Researcher: The target is a nuclear transport factor 2 family protein from a Flavobacteriales bacterium, possibly a single domain of it: MRAPHYLLLAVIWGCEPPVDEPVTDEVEIAVKGVLDAQRYAWNSGDINGFMASYAKDVCFISPSGTTCGREEVKENYRRKYPDKARMGRLEFDVSEVLALDAQHAWCTGTWTLHRTDDTLTGGFTLLWGMEQGKWSILRDHTY

The starting design is an 82-residue minibinder: MDRIEAALEFLAAKAKNASPDKRKAISIFRDILLFYYYLEERLKGGSKKTKRKIERRLRKLLRRFAKKNGIDADEFFALLFN

Predicted structure:
């Protein structure tokens, strides 16, 4: 007795699309939300709140070198930006958020720091990871 | 892992006697290489399609930096992507 063709229908009907990418809109909303919270913390003078968006084992990569560890990166920020005048007012302009898989995203954009005596700008490329329901920065390439 | 180490040694050798401008450009390539290596390790179980998307983004980024800094992107890509 031949297997009924509903085995083929079950395979066709029960086949999930061969899509291994998460929905980009949800990831983009989540990543931009964390960046906005980070910006808000910076603009409130709250370095601890700013650092909350970084993973504990983050690496911050720049032309001057690489610093790994959230506490080590925080100490670098405190040294470079010791008060609100040096911290200024931070803005982000996100160019792209690309979902890589269910737990990782790629983000690029520009940052601008407005201060009384100057305005600084540069670019960033961020690798994001989602752990325990939370998106955080795993690698930060600032240039 | 051996190709990453080879690429790092290549960049270190290029930086040793480089001008300040070229050392800065090589430092950027090193940082992008380390970023790419970390990303590969995090995505080991990922799909072939996702890995190709990342590779395209990285190649585009690296070409932009290479053009801006007068660096031969093809040599760097040969070390990184075989």
């Amino acid at each position: 007795m031949r297997a009924p063709h509903y085995l083929l229908l079950a395979v066709i009907w029960g086949c999930e699309p061969p899509v291994d990418e998460p929905v980009t809109d949800e990831v983009e909303i989540a990543v931009k939300g964390v960046l906005d919270a980070q910006r808000y913390a910076w603009n409130s003078g709250d370095i601890n709140g700013f650092m909350a968006s970084y993973a504990k084992d983050v690496c911050f990569i720049s032309p001057s070198g690489t610093t790994c560890g959230r506490e080590e990166v925080k100490e670098n920020y405190r040294r470079k930006y010791p008060d609100k005048a040096r911290m200024g007012r931070l803005e982000f302009d996100v160019s792209e958020v690309l979902a890589l898989d269910a737990q990782h995203a790629w983000c690029t954009g520009t940052w601008t720091l407005h201060r009384t005596d100057d305005t600084l700008t540069g670019g960033f490329t961020l690798l994001w990871g989602m752990e325990q329901g939370k998106w955080s920065i795993l690698r930060d390439h600032t240039y | 892992m051996d190709r990453i180490e080879a690429a790092l040694e290549f960049l270190a050798a290029k930086a040793k006697n480089a001008s300040p401008d070229k050392r800065k450009a090589i430092s950027i390539f090193r940082d992008i290489l380390l970023f790419y290596y970390y990303l590969e390790e995090r995505l080991k179980g990922g799909s072939k399609k996702t890995k190709r998307k990342i590779e395209r983004r990285l190649r585009k980024l690296l070409r932009r930096f290479a053009k801006k800094n007068g660096i031969d992107a093809d040599e760097f890509f040969a070390l990184l992507f075989n």

How does it sit?

Modeller: Its second and third helices lie across the target's strands. Helix 2 covers a stretch including target I61, W106, L127 and H141, while helix 3 reaches target E96, L98, L100 and Y143. Every structure and outcome here comes from computation, with no experimental test.

Researcher: Binder L43, on helix 2, rests against target H104. What does L43Q do?

Modeller: The variant scores below the starting design and has no reliable pose. A polar amide probably covers the histidine ring less well than leucine does.

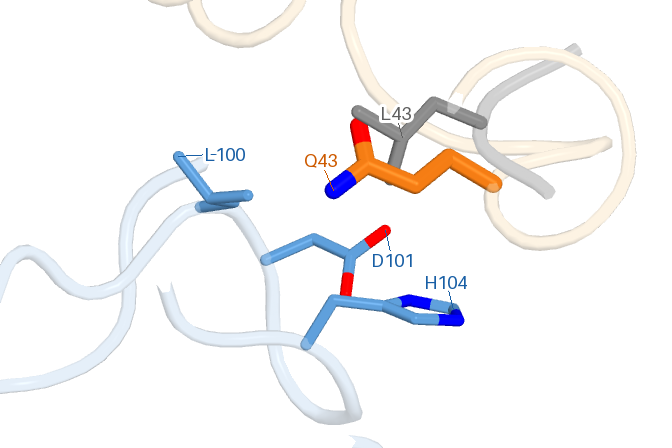
L43Q laid onto the earlier pose near target L100, D101 and H104, with the old side chain gray, the new one orange and target residues blue. Dashes in these pictures mark polar contacts in a single prediction; the description keeps to bonds found in a majority of the models.

Researcher: A turn away, binder L39 touches target W106 and L127. What about L39W?

Modeller: It is a poorer predicted binder, and its placement is uncertain. Tryptophan may be too bulky to fit against those side chains.

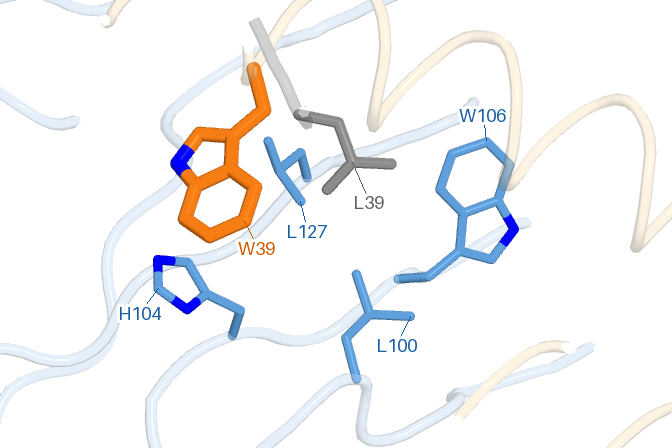
L39W beside target L100, H104, W106 and L127.

Researcher: Binder R42, also on helix 2, leans on target H104 and hydrogen-bonds to it. How does R42F fare?

Modeller: It comes out behind in the prediction, without a dependable pose. Phenylalanine has neither arginine's charge nor its hydrogen-bond donors, which may explain the loss.

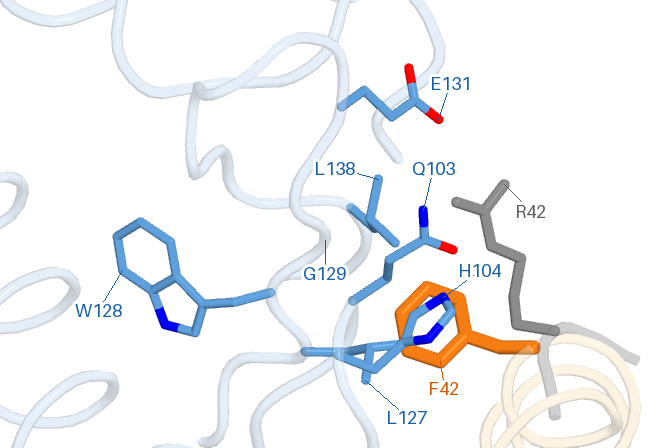
R42F laid onto the earlier pose near target H104, L127, E131 and L138.

Researcher: Binder F35 sits mid-helix against target I61, T125, L127, R139 and H141. And F35M?

Modeller: That is a better predicted binder and becomes the parent. Methionine gives up target I61, keeps the other contacts and adds W106 and L126. The pose shifts: binder D31 gains a hydrogen bond to target H141, while binder I32, T50 and R57 lose some packing. A flexible nonpolar chain may follow the sheet more closely than a rigid ring.

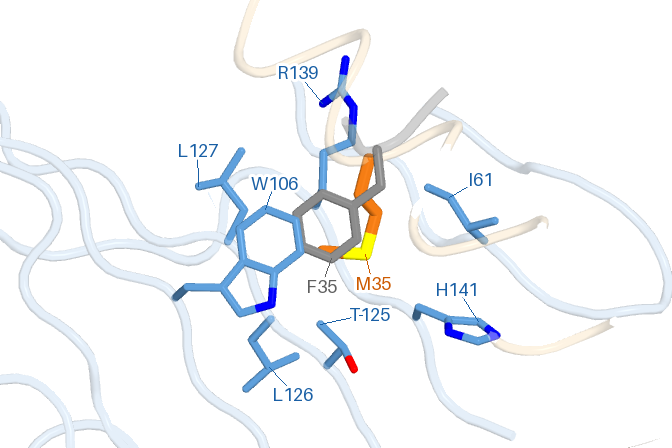
F35M among target I61, W106, T125, L126, L127, R139 and H141.

Researcher: Besides that hydrogen bond, binder D31 touches target I61 and H141. What happens with D31Q?

Modeller: The mutation is predicted to be harmful, and no clear docking emerges. Aspartate's short reach or its charge may suit the spot beside the histidine.

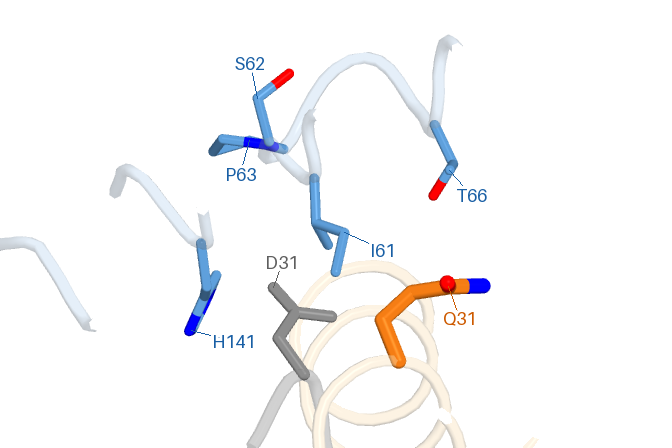
D31Q near target I61, S62, P63, T66 and H141.

Researcher: In this parent, binder R42 hydrogen-bonds to target H104, touches H104 and L138, and forms a salt bridge with E131. What about R42A?

Modeller: It scores far below the parent and lacks a trustworthy pose. Alanine has neither the reach nor the polar tip for those interactions, a likely cause.

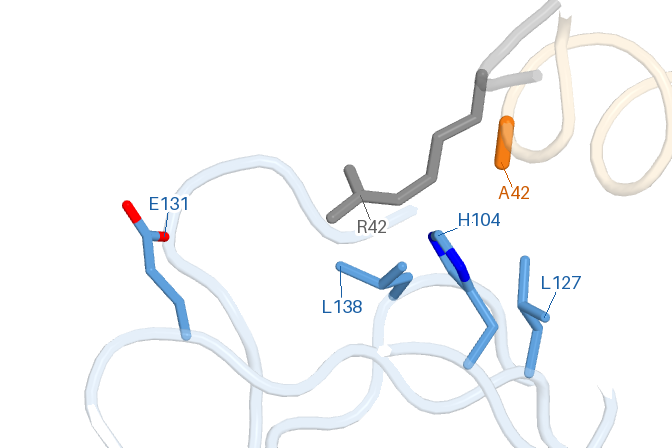
R42A with target H104, L127, E131 and L138.

Researcher: On helix 3, binder R57 lies against target L98 and hydrogen-bonds to the backbone of A99 and L100. How does R57Y compare?

Modeller: It is a poorer predicted binder. Tyrosine hydrogen-bonds to target E96 and contacts E96, L98 and W106, while binder K53 picks up the target's A99 backbone. Those gains apparently don't make up for losing arginine's backbone bonds or its positive charge near a glutamate.

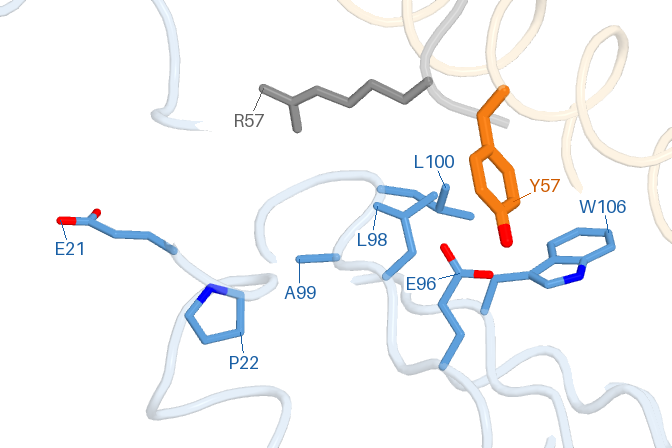
R57Y near target E96, L98, A99, L100 and W106.

Researcher: Binder L39 now touches target H104 and L127. What does L39Q give?

Modeller: A much poorer predicted binder, whose position on the target is unresolved. Tucking an amide against a largely nonpolar patch probably costs it hydrogen bonds to water.

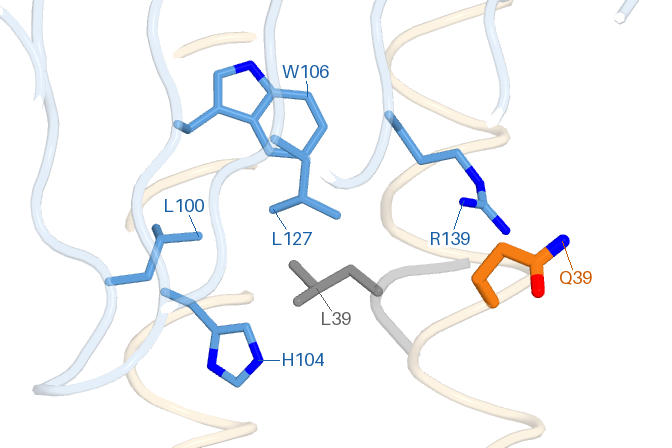
L39Q laid onto the earlier pose near target L100, H104, W106 and L127.

Researcher: Binder R42 still engages target H104, E131 and L138. How about R42Y?

Modeller: That comes out far behind in the prediction, with no convincing pose. Phenylalanine, alanine and tyrosine all remove the positive charge, so a long cationic side chain seems to matter here.

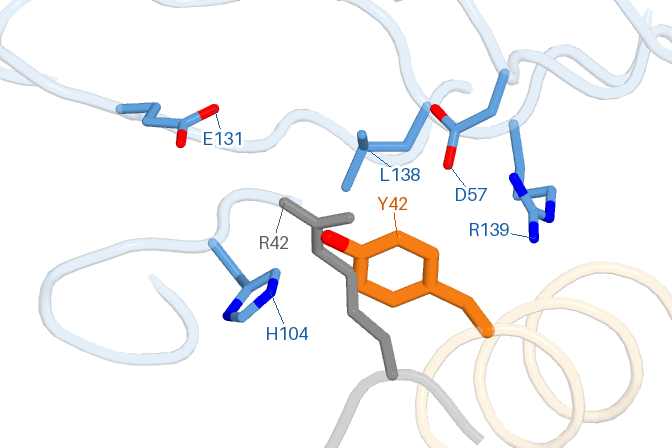
R42Y with target D57, H104, E131, L138 and R139.

Researcher: Binder R64, on helix 3, forms a salt bridge with target E96. What follows from R64M?

Modeller: The variant scores far above the parent and replaces it. Methionine settles against target Y143 and the binder shifts. Binder I28 moves from target H141 and Y143 to P63, binder I32 regains target H141, and binder D31 switches its hydrogen bond to target T66. Trading an ion pair for contact with an aromatic ring may allow better seating, though the gain could come from the whole rearrangement.

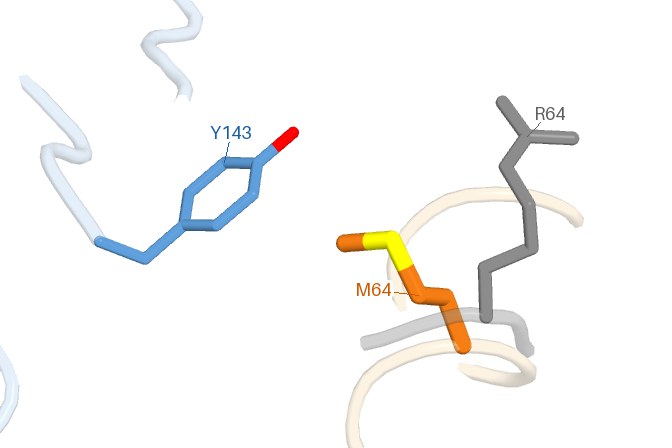
R64M beside target Y143, with the old binder laid onto the new pose.

Researcher: Binder L39 now lies against target L100, W106 and L127. What about L39E?

Modeller: It is predicted to be very harmful, leaving the docking uncertain. Burying a negative charge among those nonpolar side chains is likely to be costly.

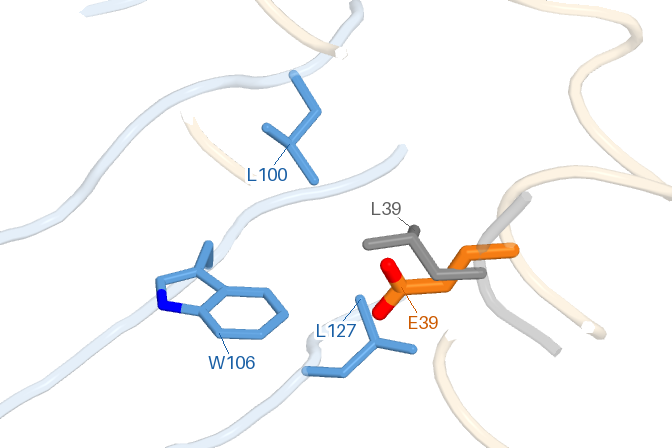
L39E laid onto the earlier pose near target L100, W106 and L127.

Researcher: And L39A, replacing that leucine against the same target residues?

Modeller: This one comes out ahead in the prediction and is the new parent. Alanine touches only target W106, and the pose moves again. Binder D31, L34 and M35 gain contact with target H141, I61 and W106 respectively. Binder D31 loses its hydrogen bond, and binder I28 and I32 lose packing. Taken with tryptophan, glutamine and glutamate, this suggests that a small nonpolar residue lets its neighbours settle onto the sheet.

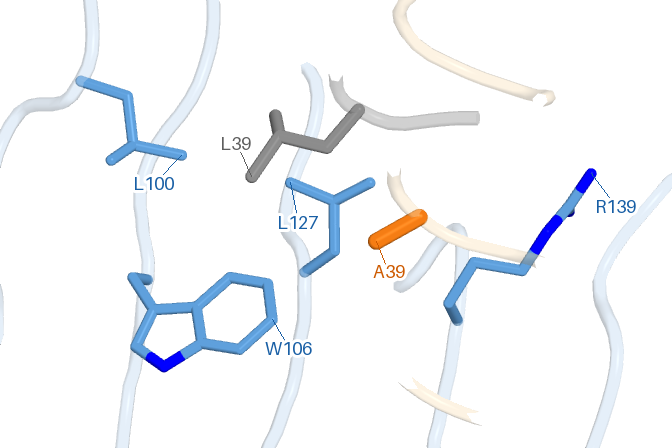
L39A near target L100, W106, L127 and R139.

Researcher: Binder D31 now rests on target I61 and H141. How does D31P do?

Modeller: It scores well below the parent, a large drop. Proline touches target S62, P63 and H141, but binder L34 loses target I61, and binder Y38 loses target C59 and T66. Proline may distort helix 2, and like glutamine it removes the negative charge.

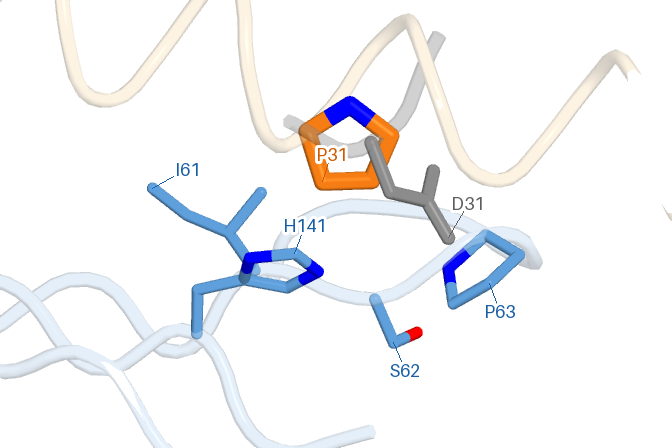
D31P among target I61, S62, P63 and H141.

Researcher: Binder L79, on helix 4, makes no lasting contact with the target. What does L79I do?

Modeller: It is predicted to be harmless but no help, so the parent stays. Isoleucine also stays clear of the target, as might be expected of a conservative swap outside the interface.

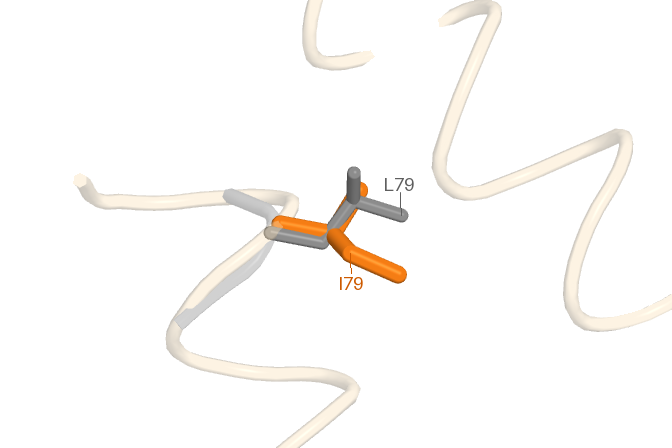
L79I, with no target residue near enough to draw.

Researcher: On helix 2, binder Y38 contacts target C59, I61, T66 and R139, with a backbone hydrogen bond to R139. What about Y38L?

Modeller: It comes out level in the prediction and isn't carried forward. Leucine keeps target C59, I61 and the backbone bond, but loses the packing against T66 and R139. Nonpolar cover seems to be enough, without the ring or hydroxyl.

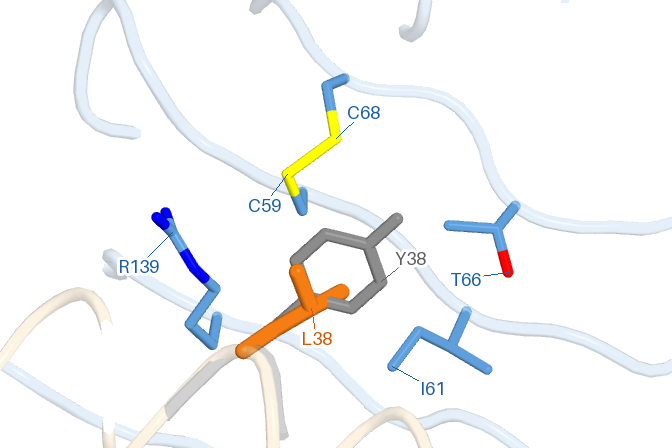
Y38L with target C59, I61, T66, C68 and R139.

Researcher: Binder R57 now forms a salt bridge with target E96 and lies against L98 and W106. And R57D?

Modeller: It is a far poorer predicted binder, with no pose to rely on. Aspartate probably repels target E96 and is too short to cover the nonpolar neighbours. As with tyrosine, losing the arginine appears costly.

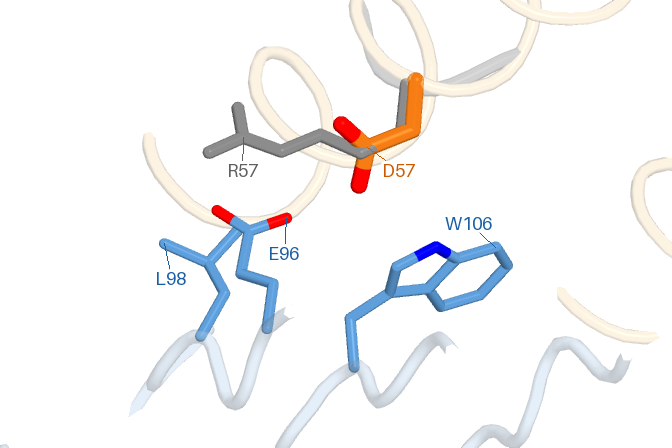
R57D laid onto the earlier pose near target E96, L98 and W106.

Researcher: Which design is best overall?

Modeller: The one carrying F35M, R64M and L39A, which scores far above the start and has a confidently predicted interface: MDRIEAALEFLAAKAKNASPDKRKAISIFRDILLMYYYAEERLKGGSKKTKRKIERRLRKLLRMFAKKNGIDADEFFALLFN

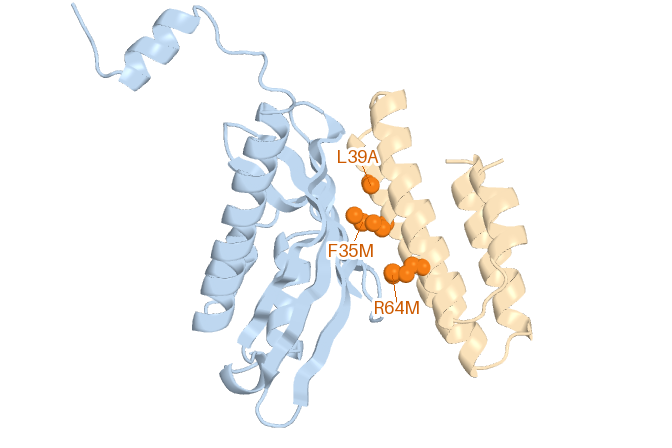
The final complex, with the target pale blue, the binder pale orange and side chains that differ from the start as orange spheres.

Researcher: So what does this target want from a binder?

Modeller: The predictions favor nonpolar side chains over the sheet around target I61, W106 and L127. That means flexible methionine at binder position 35, small alanine at 39, leucine at 43, and tyrosine or leucine at 38. Methionine is preferred to arginine at 64, although in the final pose it has no steady contact and binder L61 and F65 cover target Y143.

Around that patch, they favor keeping binder D31 near target H141, and arginines at binder positions 42 and 57. In the final pose these arginines pair with target D57 and E96 respectively, though binder R42 also lies close to the like charge of target R139. The changes to avoid, by prediction, are bulk or polarity at 39, glutamine at 43 or 31, proline at 31, and the loss of either arginine.